# A minibinder against a ClbS/DfsB family four-helix bundle protein

The target was a ClbS/DfsB family four-helix bundle protein from a Chloroflexia bacterium.

Target sequence: MTEAQPGPANKAELLDDVKKRWNAFVVYVDSLPREQWTAPADPAGWTVSDHVTHVTAWDQAVVELFRDRTPQQRTLGVSDAAWASGMDAINEEVRQRTMGRSIGTVKSERDATFAALLKHVSGFSDDDLERPGGEFGLEEGETCLREVLVGYLGGHYDEHRKHMATIVEG

Starting binder: MREDFSLDVKLPDGREIRISYRDGRFYREEGDRRYPIRGFLFRFDPFFRLIIVFLENRWYYISAER

Co-folded model of the target and the binder:
Amino acid sequence: MTEAQPGPANKAELLDDVKKRWNAFVVYVDSLPREQWTAPADPAGWTVSDHVTHVTAWDQAVVELFRDRTPQQRTLGVSDAAWASGMDAINEEVRQRTMGRSIGTVKSERDATFAALLKHVSGFSDDDLERPGGEFGLEEGETCLREVLVGYLGGHYDEHRKHMATIVEG
Amino acid sequence: MREDFSLDVKLPDGREIRISYRDGRFYREEGDRRYPIRGFLFRFDPFFRLIIVFLENRWYYISAER
């Protein structure tokens, strides 16, 4: 049984939600000792560091999409084969491309990318946010930009924070 | 299809509904009837299905383990 959560009603609520969930994500991972970033892994072999770089990679894909319509596949740097195969293959190629980065680099890229993304999101008008996400380059049909961003941003940060907590505690 | 699935979902008022994703489209299930609904399945998350759907004149987001 899964609970449905209402989306933010306007720009102000969207920005509050994104910032709150980002802060929760960053506060959590930055509280972890260095060894917990690289030692424990989930059943798919992902460490805490891998989860952070994964979030950064998808944030960067959104930044570049908004900036100049760069296709997400290009920003993520994944092969045509992985793109055609599906999300597990896509995310595994991203992990392989980003693994081994120092924790300092991971944190720096995470923060710089989010700052760039928040700048783009803050630049949308309330009218923009009610328009279909596809008008802004997202592969969404009729879903308004405001709701698409819930999934790409705050929802994504929150889910990875929860998953990383199971790695650390379990 | 590669990603067909169904979910039992609890709304904020406590009601339980069933939604399904079939052949790239979202539906609300009611008994033996299936009604199309607007929605989007985010494909970037490796461990959760992150879903937004339009139900009863508002958008909801749903996170379910794969």

All structures here were modeled, so every effect on binding is a prediction, not a measurement.

## The central loop and neighboring strands

The first design changed binder Phe44 to Glu and Arg58 to Lys. Loop residue Phe44 had packed against target Trp58, Tyr152 and His156, and Arg58 against target Pro6. The variant looked like a worse predicted binder than the starting baseline. Glu44 traded its aromatic neighbors for target Met87, and Lys58 made no lasting contact. A carboxylate probably suited that aromatic patch poorly.

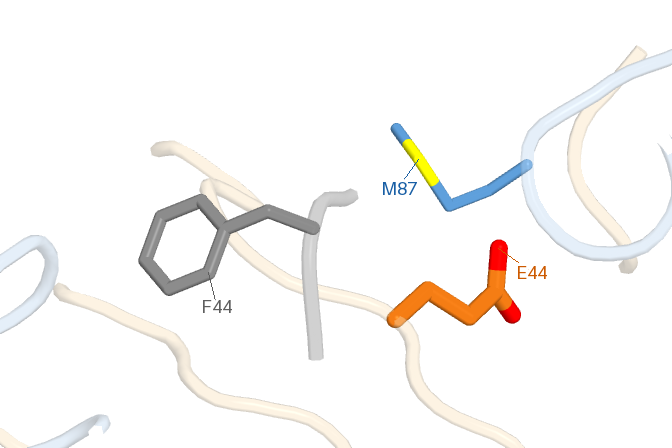
Phe44 to Glu near target Met87, with the old side chain gray, the new one orange and target residues blue. Throughout, dashed lines are the polar contacts of just the one model drawn; only those that persist from model to model count as bonds in the text.

Next came Phe42 to Leu and Arg43 to Trp. Phe42 had touched target Val148, Gly151 and Tyr152, and Arg43 target Met87. Together they left the predicted interaction about the same. Leu42 kept only Tyr152 while Trp43 reached target Trp58, so loss and gain may have canceled.

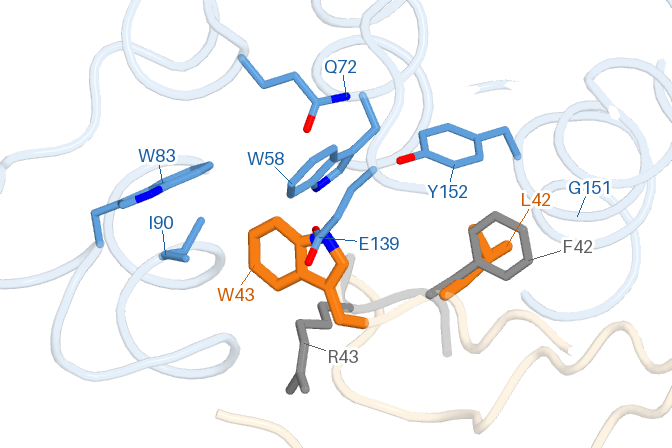
Phe42 to Leu and Arg43 to Trp, near target Trp58, Gly151 and Tyr152.

Another design combined Phe40 to Tyr, Phe47 to Asp, Arg49 to Pro and Tyr61 to Ile. On the target, Phe40 had touched Glu139 and Glu140; Phe47 Asp42, Ala44 and His163; and Tyr61 Gln5, Arg21 and Val150. Arg49 had no steady partner. The set was expected to weaken the complex greatly. Tyr40 and Ile61 still packed, but Asp47 and Pro49 only grazed the target. Losing the ring at 47, or straining a strand with proline, could have been responsible.

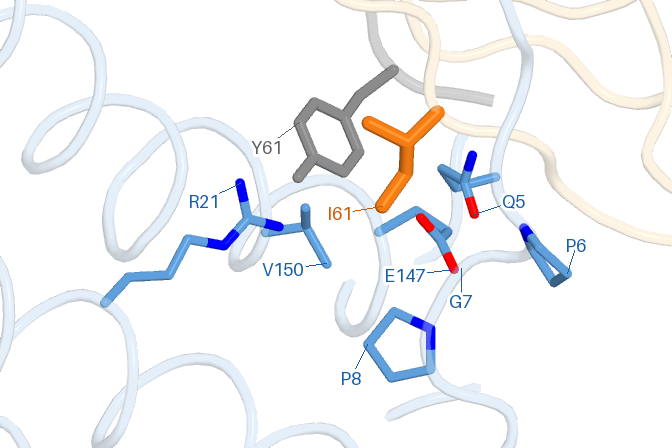
Tyr61 to Ile, near target Gln5, Gly7, Arg21 and Val150.

Arg2 to Tyr came with Ile52 to Ala. Arg2 had made no regular contact, whereas Ile52 rested on target Thr143 and Glu147. In short, predicted binding was far worse. The binder could not be placed reliably, leaving no new contacts to read. Alanine may have been too small to support this strand's packing.

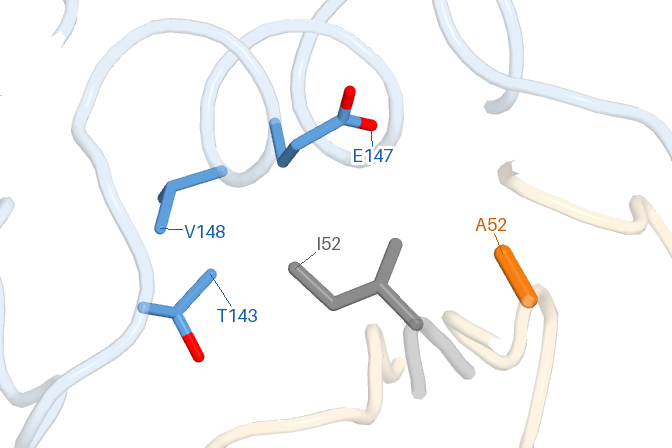
Ile52 to Ala, overlaid on the earlier pose near target Thr143, Glu147 and Val148.

## The target's N-terminal tail and acidic patch

Lys10 to Arg was paired with Phe40 to Arg. Lys10 had lain against target Met1 and Glu3, its backbone hydrogen-bonded to Thr2 and Ala4, and Phe40 against the target's Glu139 and Glu140. Swapping these in left an about equally good binder in the model. Arg10 and Arg40 formed salt bridges with target Glu3 and Glu139, respectively. Such bridges often gain little, because charged groups must shed water to pair.

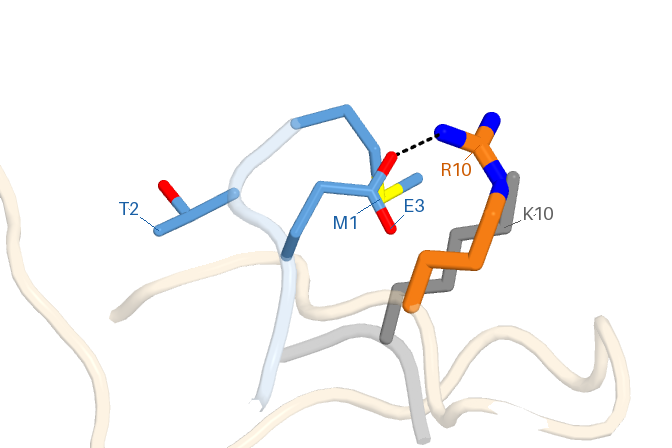
Lys10 to Arg beside target Met1, Thr2 and Glu3.

Asp45 to Ser and Ile52 to Val followed. Asp45 had hydrogen-bonded to target His160, and Ile52 had packed on target Thr143 and Glu147. Predicted engagement remained steady. Ser45 only brushed target Met87 and Asn91, while Val52 retained Glu147. Valine, branched like isoleucine, apparently preserved packing that alanine could not.

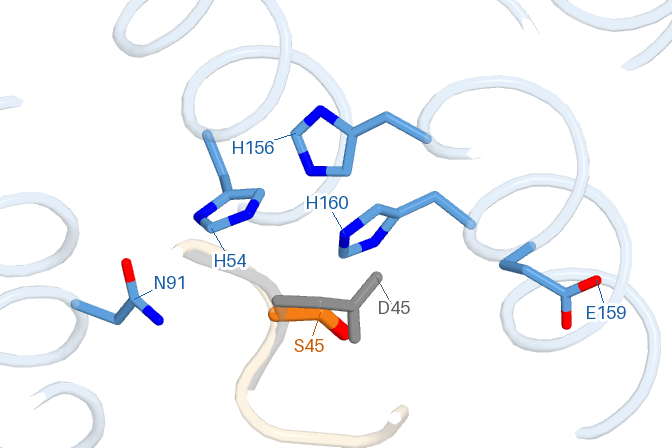
Asp45 to Ser, near target Asn91 and His160.

The next design made Trp59 to Leu and Tyr61 to Ile. Trp59 had covered target Thr143 and Glu147, and Tyr61 had hydrogen-bonded to target Gln5 and Arg21. This variant looked like a better predicted binder and became the baseline. Both new side chains packed on target Gly7, with Leu59 also on Glu147 and Ile61 on Val150. Binder Arg38 gained a salt bridge to Glu147. Smaller aliphatic residues may have let this strand settle against the tail. Ile61's presence in an earlier poor design showed how other mutations can obscure one residue's effect.

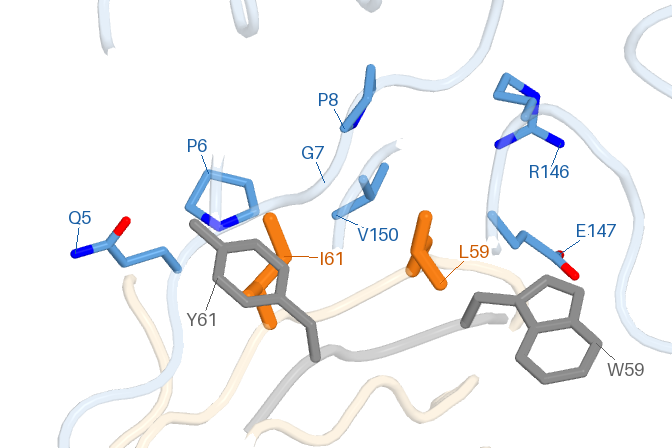
Trp59 to Leu and Tyr61 to Ile, near target Gly7, Glu147 and Val150.

On that baseline came Lys10 to Leu and Tyr60 to His. Lys10 had touched target Met1, and Tyr60 target Ala4. The pair sharply weakened the modeled interaction. Yet Leu10 kept its backbone bonds and packed on target Met1 and Glu3, and His60 still touched Ala4. These contacts did not explain the drop.

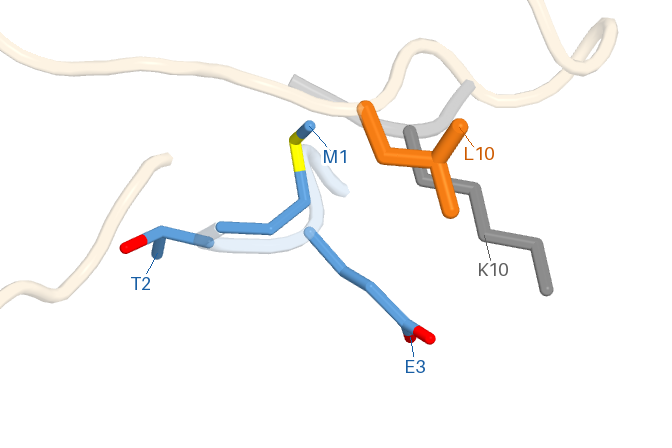
Lys10 to Leu beside target Met1, Thr2 and Glu3.

Val9 to His, Pro12 to Trp, Phe40 to Asn and Phe47 to Thr were tried together. On the target, Val9 had packed on Ala4, Pro12 had skimmed Ala4 and Pro6, Phe40 had met Glu139, and Phe47 His163. A much weaker complex was expected, and no trustworthy pose emerged. Replacing hydrophobic side chains with polar ones at separate sites plausibly removed too much packing.

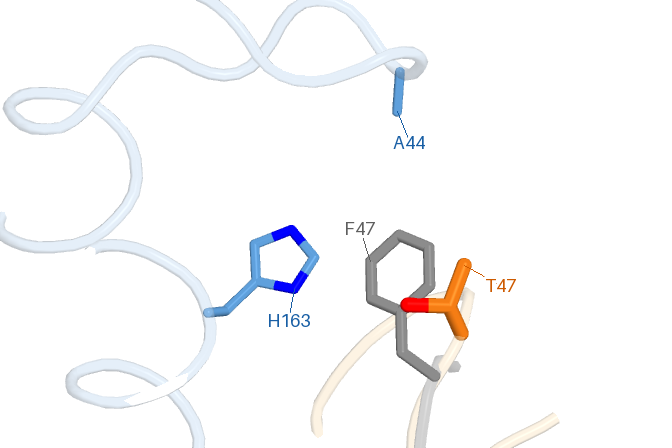
Phe47 to Thr, with target Ala44 and His163.

Then came Lys10 to Arg, Arg34 to Phe, Phe40 to Tyr and Phe54 to Arg. Lys10 and Phe40 had touched target Met1 and Glu139, Phe54 had grazed target Glu147, and Arg34 had no steady partner. The prediction was better binding, making this the baseline. Arg10 and Arg54 formed salt bridges with target Glu3 and Glu147, although Arg54 also approached the target's positive Arg146. Tyr40 hydrogen-bonded to target Glu139 and packed on Thr143, while Phe34 stayed clear. Complementing the acidic surface probably helped, but no mutation could be credited alone.

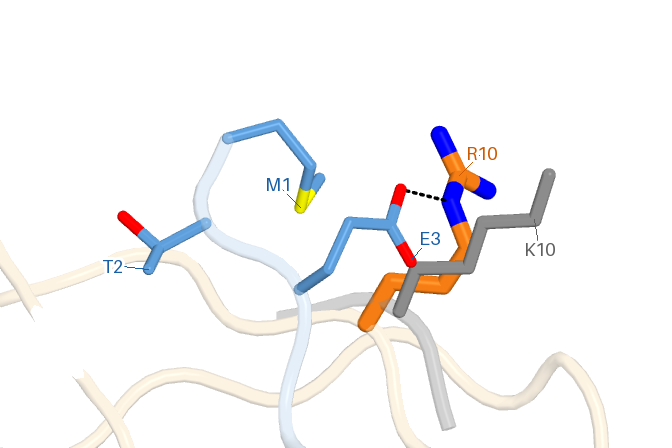
Lys10 to Arg, with target Met1, Thr2 and Glu3.

## The face against the target's helices

Leu50 to Phe accompanied Leu59 to Val. Leu50 had lain on target Gly151, Gly155 and Glu159, and Leu59 on target Gly7 and Glu147. The swaps left a weaker predicted binder. Phe50 added target Val150, but Val59 lost its packing on Gly7. Valine may have been too short, or the ring too bulky against the helix.

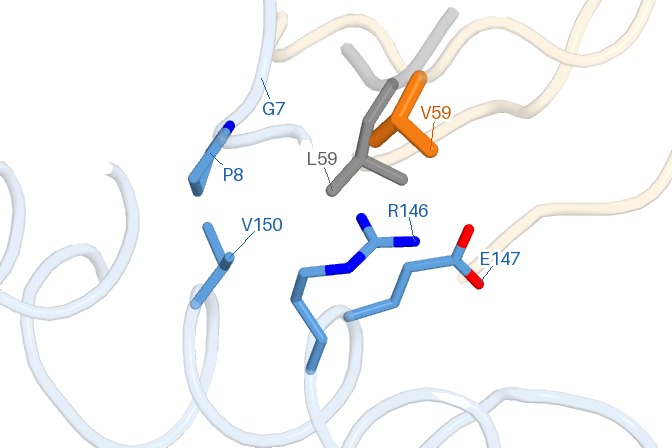
Leu59 to Val, near target Gly7 and Glu147.

Phe44 to Leu was combined with Asp45 to Ser. Phe44 had packed on target Trp58, Met87, Tyr152 and His156, while Asp45 touched target His160 and hydrogen-bonded to His163. Modeled engagement intensified, and both mutations entered the baseline. Leu44 kept Trp58, Met87 and Tyr152, and Ser45 hydrogen-bonded to His160. Binder Tyr40 shifted its hydrogen bond to target Glu140. Leucine, unlike glutamate, kept position 44 hydrophobic, and serine may have relieved repulsion from target Glu159, although it had brought no evident gain earlier.

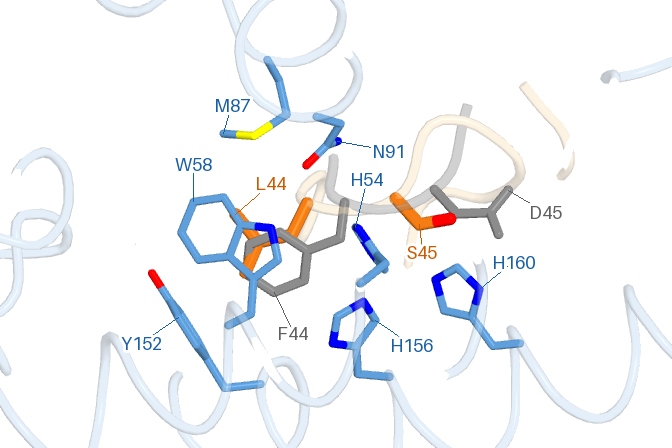
Phe44 to Leu and Asp45 to Ser, near target Trp58, Met87, Tyr152 and His160.

Phe48 to Leu and Leu59 to Gly came next. Phe48 had rested on target Glu159, and Leu59 on target Gly7 and Glu147. The variant looked like a far worse binder in the prediction, with no dependable placement. Glycine removes the side chain and loosens the backbone, which may have unsettled the strand pairing with the target's tail.

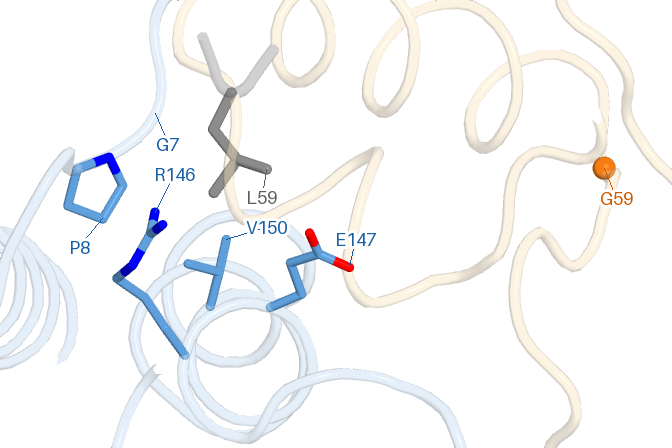
Leu59 to Gly, overlaid on the earlier pose near target Gly7 and Glu147.

Another design paired Phe47 to Tyr with Phe48 to Leu. Phe47 had nestled among target Ala44, Trp46, His51, His160 and His163, and Phe48 against target Glu159. These mutations weakened the predicted interaction. Tyr47 hydrogen-bonded to the target's Ala44 backbone and touched Pro43 and His163, but left Trp46, His51 and His160. Leu48 made only glancing contact. The added hydroxyl may have drawn the ring out of its pocket.

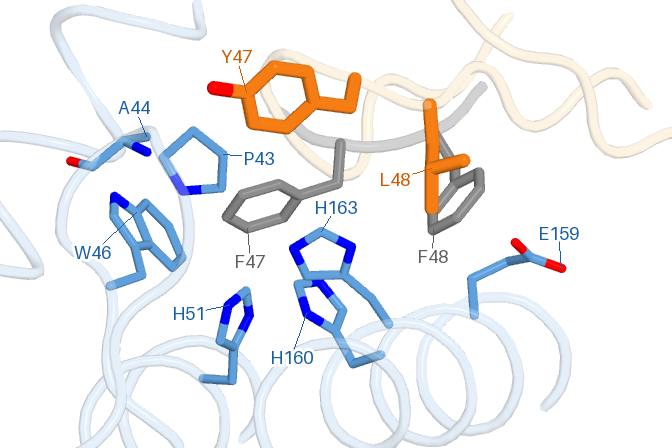
Phe47 to Tyr and Phe48 to Leu, near target Ala44, Trp46, Glu159 and His163.

Tyr40 to Trp was tested with Leu50 to Ile. Tyr40 had hydrogen-bonded to target Glu140 and packed on Thr143, Glu147 and Val148, while Leu50 touched target Gly155 and Glu159. The complex was expected to weaken. Ile50 kept the same partners, whereas Trp40 reached target Glu139 and Tyr152 but lost Glu140 and Glu147. The larger ring apparently did not make up for the missing hydroxyl.

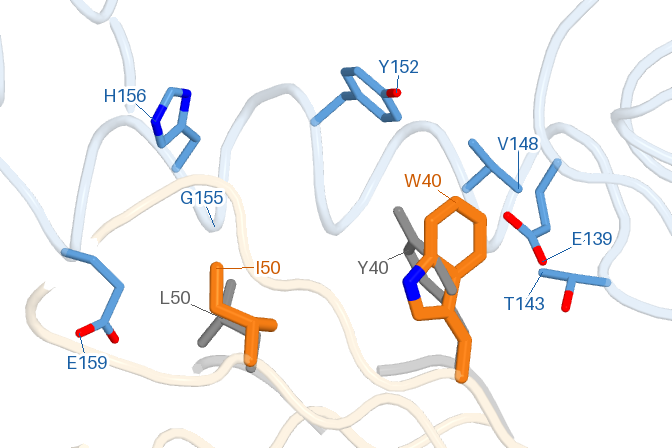
Tyr40 to Trp and Leu50 to Ile, near target Glu139, Tyr152, Gly155 and Glu159.

Pro46 to Val came with Ile61 to Trp. Pro46 had packed on target Trp46, and Ile61 on target Gly7 and Val150. The forecast was worse binding. Val46 left Trp46 and formed a backbone hydrogen bond to target Glu159, while Trp61 exchanged Gly7 for target Arg21. Binder Ser45 lost its bond to target His160, suggesting that proline had helped shape the loop.

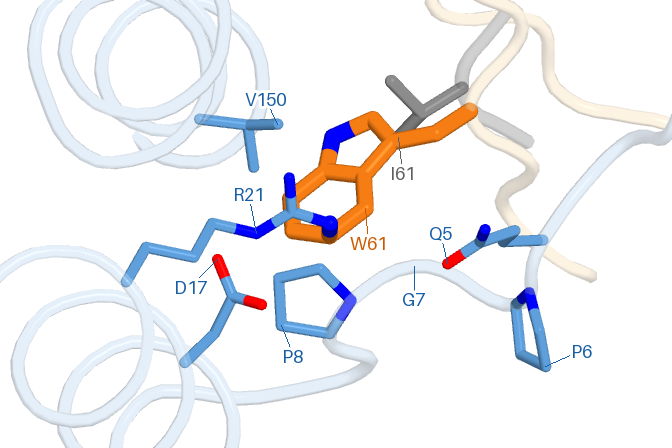
Ile61 to Trp, near target Gly7, Arg21 and Val150.

Phe42 to Trp, Phe47 to His, Leu59 to Val and Ile61 to Val were also combined. On the target, Phe42 had touched Gly151, Tyr152 and His156; Phe47 its histidine-rich pocket; Leu59 Gly7 and Glu147; and Ile61 Gly7 and Val150. The swaps left a weaker modeled binder. Val59 kept its partners, but Trp42 lost His156, His47 retained only His163, and Val61 kept just its backbone bond to target Gln5. Thinner packing across the face was the likely cause.

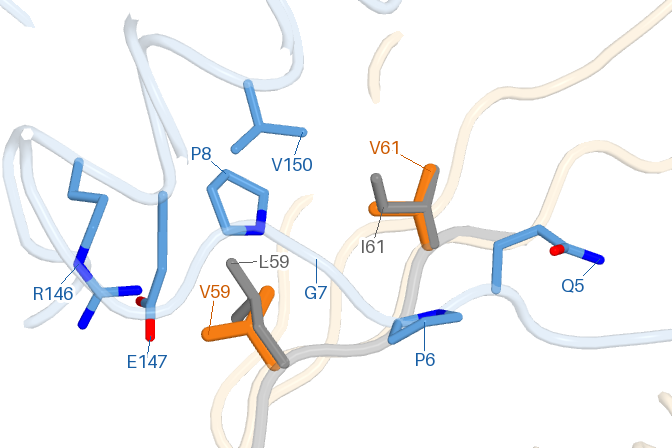
Leu59 to Val and Ile61 to Val, near target Gly7, Glu147 and Val150.

## The whole interface

The best design was the baseline completed by Phe44 to Leu and Asp45 to Ser. It also carried Lys10 to Arg, Arg34 to Phe, Phe40 to Tyr, Phe54 to Arg, Trp59 to Leu and Tyr61 to Ile. Its interface was confidently modeled, and its predicted binding was far better than the start's.

Final binder: MREDFSLDVRLPDGREIRISYRDGRFYREEGDRFYPIRGYLFRLSPFFRLIIVRLENRLYIISAER

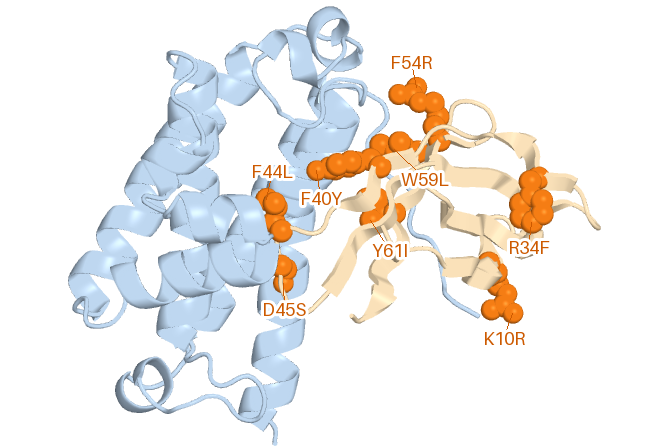
The final complex, with the target pale blue, the binder pale orange and mutated side chains as orange spheres.

Because mutations always came in groups, preferences at single positions remain inferences. The predictions favored backbone pairing between the target's tail and binder positions 8, 10, 59 and 61, with medium aliphatic side chains at Leu59 and Ile61. Against the target's helices, they favored Leu50 and a branched hydrophobic residue at 52.

Around the binder's central loop, they favored Phe or Leu at 42, Leu44 against target Trp58 and Tyr152, a small polar Ser45, and retention of Pro46, Phe47 and Phe48. The target's acidic residues were best met by Tyr40 at Glu140, Arg38 and Arg54 at Glu147, and Arg10 at Glu3, although salt bridges alone did not guarantee improvement.

The predictions argued against acidic residues at 44 or 47, more polar replacements for Phe47, tryptophan at 40 or 61, and trimming 52 to alanine or 59 to valine or glycine.